A binder for this site must cover greasy helix and loop side chains while accommodating the charged groups around them. The target is an HTH domain-containing protein from Chitinophaga, and the binder is a nanobody, numbered sequentially along its chain. All structures here are modelled, so every effect on binding is a prediction rather than a measurement.

Target: MSREIFHRIQRIDYFIRIKNTGTPAELAEKIGICERSVYLYLNIMKELGAPIKFSNSRQSYYYDEDGSFMMAFHPKCNVTTRL

Starting nanobody: QVQLQESGGGLVQAGGSLRLSCAASGNIRDILYSGWYRQAPGKEREFVASINWNGNTNYADSVKGRFTISRDNAKNTVYLQMNSLKPEDTAVYYCAVLVVPRDNPDEASVYWGQGTQVTVSS

Each design mutates the baseline, meaning the best nanobody so far.

## Design 1

Do Leu32Thr, Asn58Ser and Leu98Gly together favour binding? They strongly disfavour it in the prediction, leaving no reliable pose. Leu32 in CDR1 lies against target Ser2, Ile5 and Phe6, and Leu98 in CDR3 against target Ile44 and Met71. Lost hydrophobic bulk is a plausible cause, though the three mutations cannot be separated.

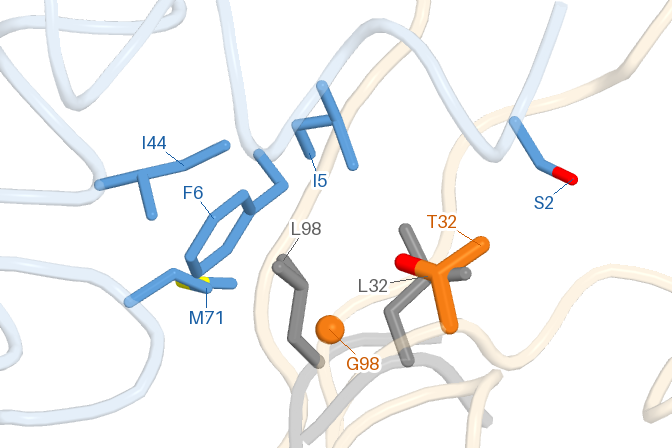
Leu32Thr and Leu98Gly near target Ile5, Phe6, Ile44 and Met71, with old side chains gray, new ones orange and target residues blue. Dashes in these pictures mark polar contacts in a single prediction; the text follows the consensus of the predictions, so the two can differ.

## Design 2

Would you keep Leu98Asp or drop it? Drop it; predicted binding suffers badly. No credible complex emerges, probably because a carboxylate is costly to bury beside target Ile44 and Met71.

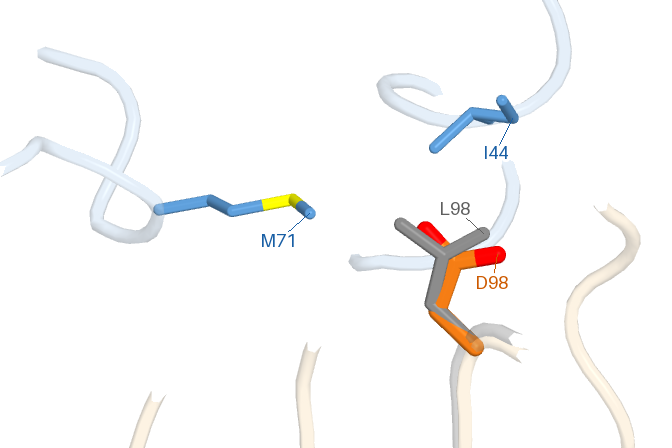
Leu98Asp, laid onto the earlier pose, with target Ile44 and Met71.

## Design 3

Would Asn54Trp improve on the baseline? No, it is computed to be a lateral change, and Asn54 stays. This CDR2 asparagine has no lasting contact, whereas tryptophan reaches target Arg3, Phe6 and His7. The added contacts bring no evident benefit.

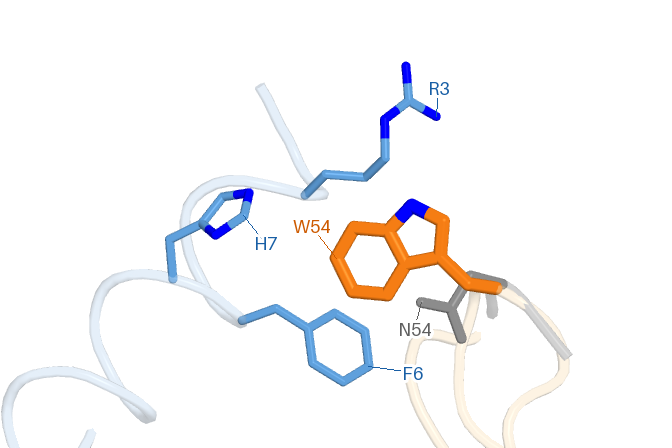
Asn54Trp with target Arg3, Phe6 and His7, the old binder laid onto the new pose.

## Design 4

What do Asp30Ile, Leu32Tyr and Val110Tyr do to binding? Predicted strength falls sharply, and the pose becomes uncertain. Asp30 only grazes target Ser2, but Leu32 and CDR3's Val110 are already packed, the latter against target Ile44, Glu47 and Leu48. Either tyrosine might crowd the interface.

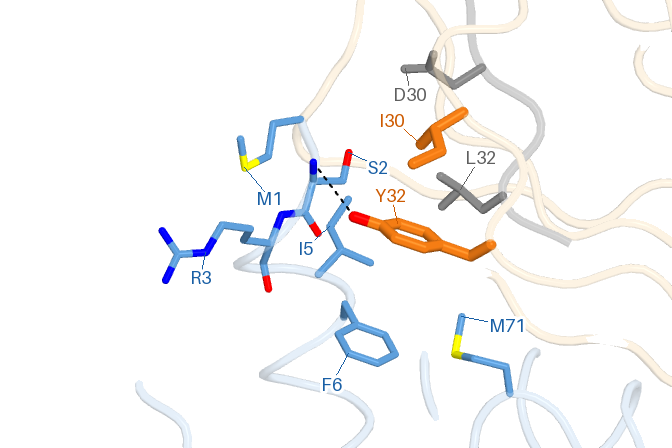
Leu32Tyr and Asp30Ile near target Ser2, Arg3, Ile5 and Phe6.

## Design 5

Do Asp30Glu, Asn54Ile and Pro105Asp favour binding or disfavour it? Neither, the prediction suggests, so the baseline stands. Glu30 gains a hydrogen bond to target Ser2 and a salt bridge to Arg3, while Ile54 and Asp105 touch little. Framework Tyr37 loses target Leu48, perhaps offsetting the gains.

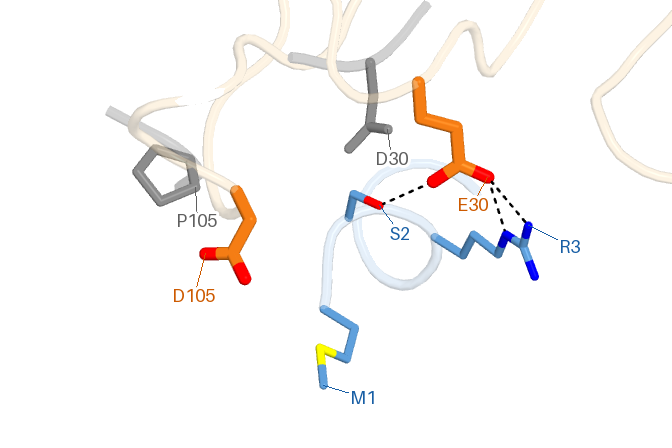
Asp30Glu and Pro105Asp with target Met1, Ser2 and Arg3.

## Design 6

Is Tyr33Arg one to keep? No; expected binding drops steeply, with no dependable pose. This CDR1 ring rests on target Leu48 and Met71, a nonpolar surface that seems ill suited to a positive charge.

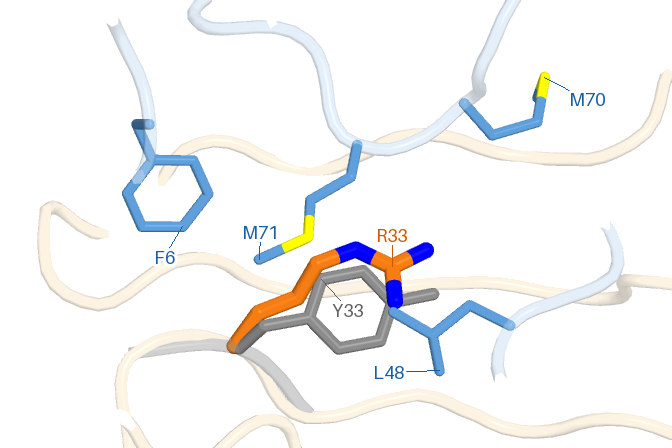
Tyr33Arg, laid onto the earlier pose, near target Leu48 and Met71.

## Design 7

Would swapping in Trp53His improve the binder? Yes, it is a predicted improvement and becomes the baseline. Histidine keeps this CDR2 position's contacts with target Arg3 and Phe6, while the binder's Asp30 gains a salt bridge to Arg3. The smaller ring may let its neighbours settle closer.

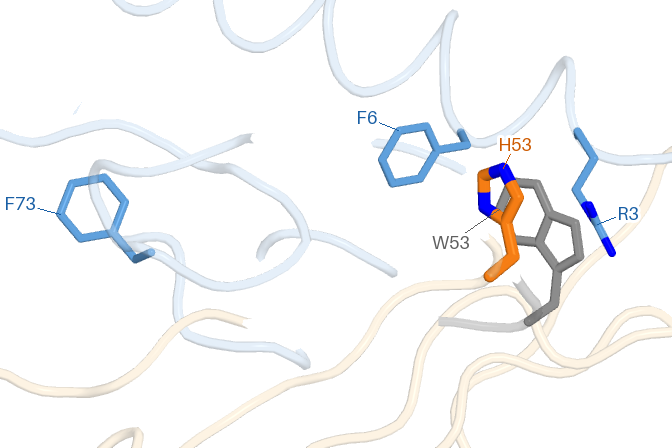
Trp53His with target Arg3, Phe6 and Phe73.

## Design 8

How does Tyr33Asp affect binding? Computed strength decreases, so Tyr33 stays. Tyrosine contacts target Leu48, Met71 and Ala72 and hydrogen-bonds to the Met71 backbone. Aspartate retains only the packing against Met71, and is probably too short and polar.

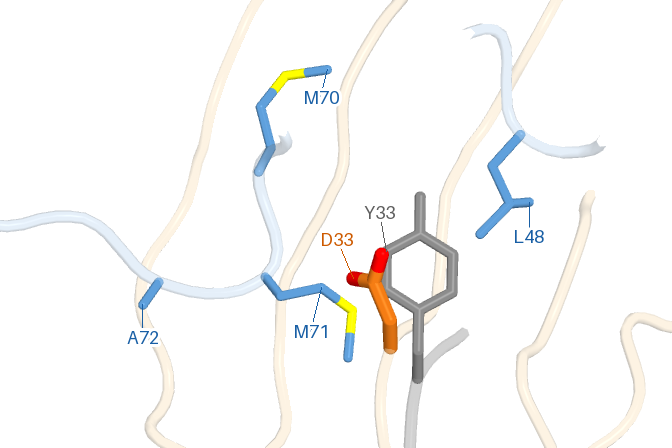
Tyr33Asp with target Leu48, Met71 and Ala72.

## Design 9

Does Tyr33Gln favour binding? It is predicted to disfavour it and is discarded. Glutamine preserves the backbone hydrogen bond to target Met71 but loses Leu48 and Ala72, and the pose moves, breaking Asp30's salt bridge. That hydrogen bond apparently cannot substitute for the ring.

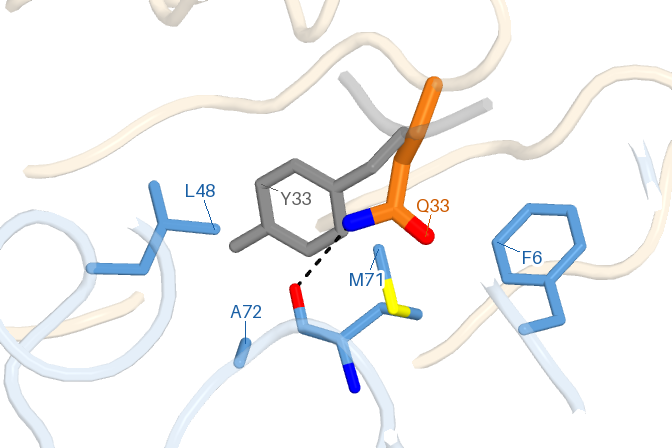
Tyr33Gln with target Phe6, Leu48, Met71 and Ala72.

## Design 10

Would you keep Asp30Arg, Ser50Gln and Asn58Ser? Drop them; modelled binding suffers. Gln50 gains a hydrogen bond to the target's Met70 backbone, but Ser58 loosens its contact with target His74. Arg30 replaces the salt bridge to target Arg3 with a nearby like charge, one possible cause among several.

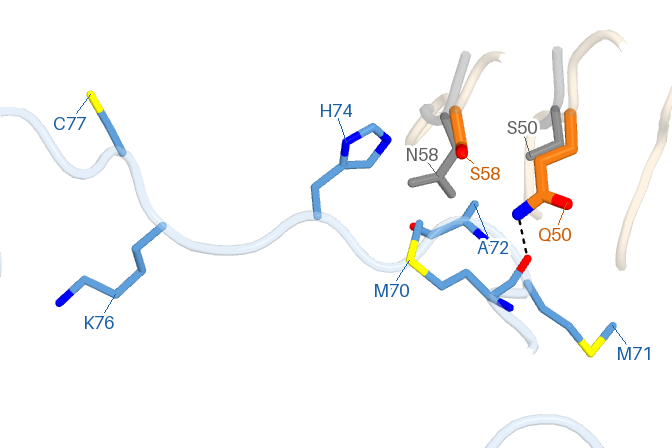
Ser50Gln and Asn58Ser near target Met70, Ala72 and His74.

## Design 11

Would Asn52Trp improve on the baseline? Yes, the prediction improves, and Trp52 carries forward. Asparagine at this CDR2 position contacts only target Phe6, whereas the indole also reaches Phe69 and Phe73. Joining this aromatic cluster seems to outweigh Tyr33's lost contacts with target Met71.

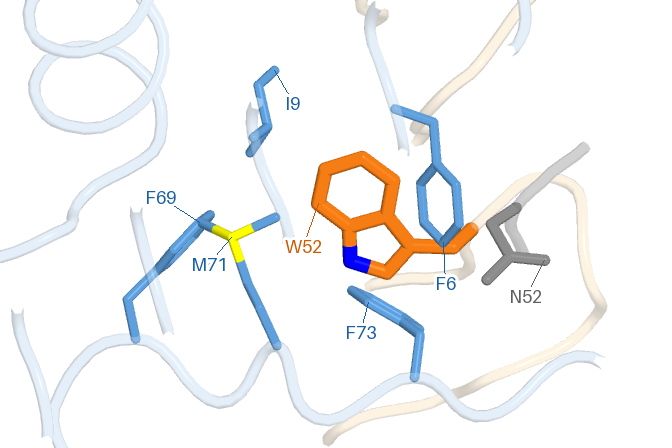
Asn52Trp with target Phe6, Phe69 and Phe73.

## Design 12

What is the impact of Asp30Tyr, Tyr33Asp and Val110Pro? Predicted binding weakens greatly, and no trustworthy pose remains. They remove the charge paired with target Arg3 and alter two residues covering target Leu48. Tyr33Asp is already unfavourable alone, but each mutation's share here is unknown.

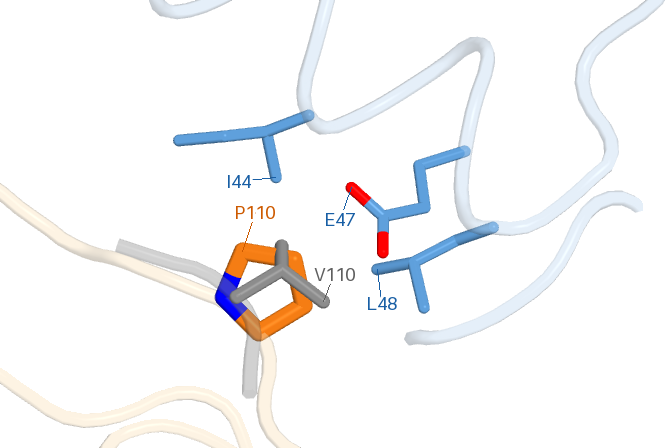
Val110Pro near target Ile44, Glu47 and Leu48.

## Design 13

Does Asn56Gln favour binding or disfavour it? Neither, as modelled, so Asn56 stays. Although the pose shifts, this CDR2 amide merely trades glancing contacts with target Ala72 and Phe73 for equally faint ones with Phe6 and Met70.

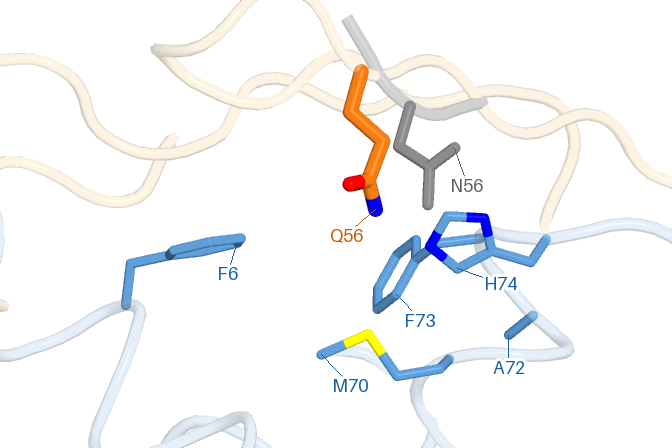
Asn56Gln near target Phe6, Met70, Ala72 and Phe73.

## Design 14

Are Leu32Arg, Trp52Tyr and Asn54Thr worth keeping? No; computed binding suffers heavily. Arg32 hydrogen-bonds to target Ser2 but gives up Ile5, Tyr52 misses target Phe69 and Phe73, and Thr54 makes no stable contact. The binder repositions and loses Asp30's salt bridge, so the damage may have several sources.

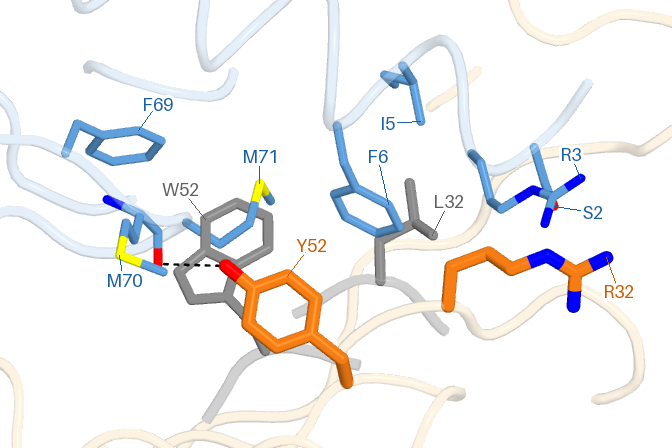
Trp52Tyr and Leu32Arg with target Ser2, Ile5, Phe6 and Phe69.

## Design 15

Would Leu98Trp make a better baseline? No, it is a predicted setback. Leucine touches target Ile44, and tryptophan adds Ile9, Tyr41, Leu48 and Phe69. However, the pose changes, separating the binder's His53 from target Arg3 and Phe6 and breaking Asp30's salt bridge. The bulk appears to gain local contact at the expense of the overall fit.

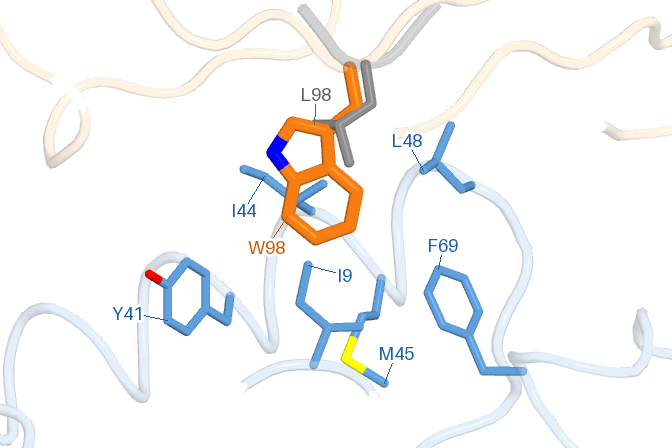
Leu98Trp with target Ile9, Tyr41, Ile44, Leu48 and Phe69.

## Design 16

How does Val110Leu affect binding? Expected strength decreases, so Val110 stays. Leucine keeps target Glu47 and Leu48 but loses Ile44, suggesting that valine's compact, branched shape fits this helix better.

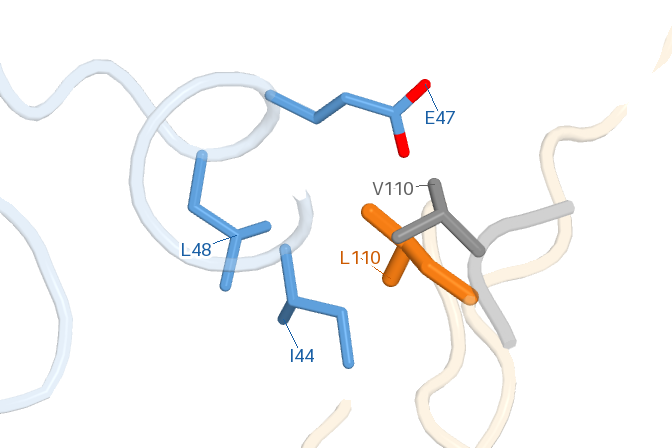
Val110Leu with target Ile44, Glu47 and Leu48.

## Design 17

Does Trp52Ile favour binding? It strongly disfavours it in the prediction and is dropped. Isoleucine touches target Phe6 and Met71 but loses Phe69 and Phe73. Hydrophobicity alone seems insufficient without the indole's reach.

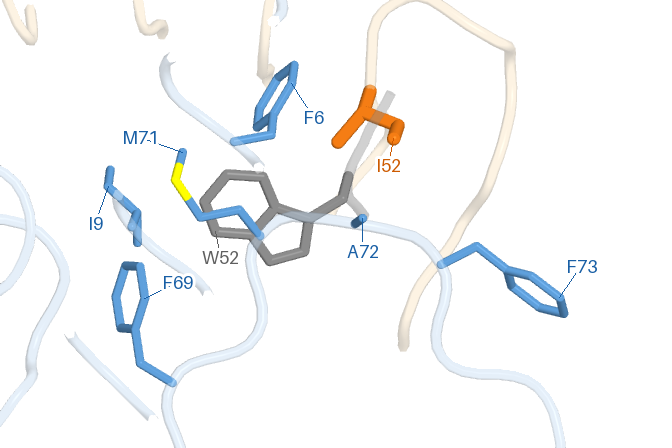
Trp52Ile near target Phe6, Phe69, Met71 and Phe73.

## Design 18

Would you keep Leu32Ile, His53Tyr and Asn54Lys? Keep them; predicted binding improves, making this the baseline. Ile32 adds target Phe6 to its contacts, Tyr53 retains Arg3 and Phe6, and Lys54 now rests against Phe6. The binder's Asp106 also gains a salt bridge to target Arg8. Fuller coverage of this helix may explain the gain, but no single mutation can claim it.

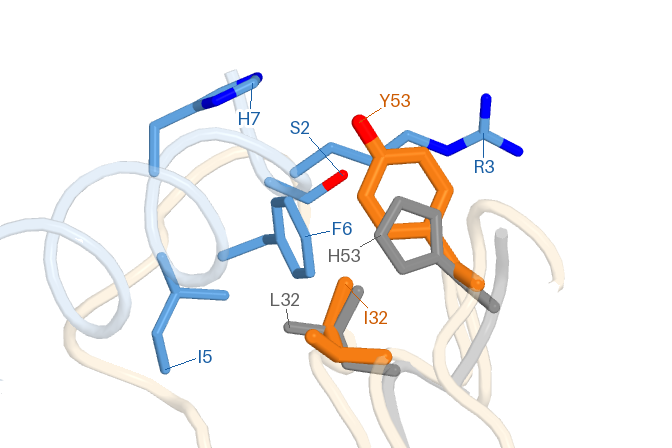
Leu32Ile and His53Tyr with target Arg3, Ile5 and Phe6.

## Design 19

Would Tyr33Asn improve on the baseline? No, it is a large predicted setback and is discarded. Asparagine exchanges target Leu48 for Met71, and the binder shifts, with Ile32 losing target Phe6 and Trp52 losing Phe69. The tyrosine ring probably helps position its neighbours.

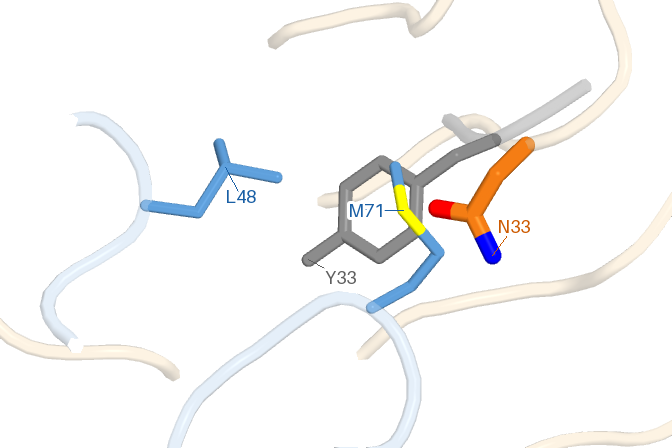
Tyr33Asn with target Leu48 and Met71.

## What this target wants

The best overall is design 18, which differs from the start by Leu32Ile, Asn52Trp, Trp53Tyr and Asn54Lys. Its modelled interface is confident and its predicted binding far better.

Final nanobody: QVQLQESGGGLVQAGGSLRLSCAASGNIRDIIYSGWYRQAPGKEREFVASIWYKGNTNYADSVKGRFTISRDNAKNTVYLQMNSLKPEDTAVYYCAVLVVPRDNPDEASVYWGQGTQVTVSS

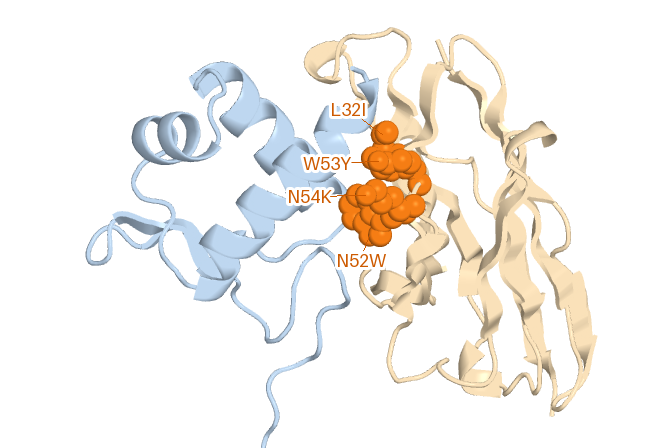
The final complex, with the target pale blue, the binder pale orange and side chains that differ from the start as orange spheres.

The predictions favour a closely fitted hydrophobic core. Binder position 52 prefers tryptophan, reaching target Phe6 and Phe69. An aliphatic side chain at 32 and a modest ring at 53, histidine or tyrosine, suit the surface around target Arg3 and Phe6. Tyr33, Leu98 and Val110 cover target Ile44 and Leu48, and every replacement tried at those positions fares worse.

At the rim, the favoured model pairs binder Asp30 and Asp106 with target Arg3 and Arg8, although neither pairing is tested alone. Positions 54 and 56 appear more tolerant.

The predictions argue against charged or small polar residues at 33, aspartate or tryptophan at 98, leucine at 110 and isoleucine at 52. Extra contacts are no guarantee of a gain, especially when they come at the cost of existing ones.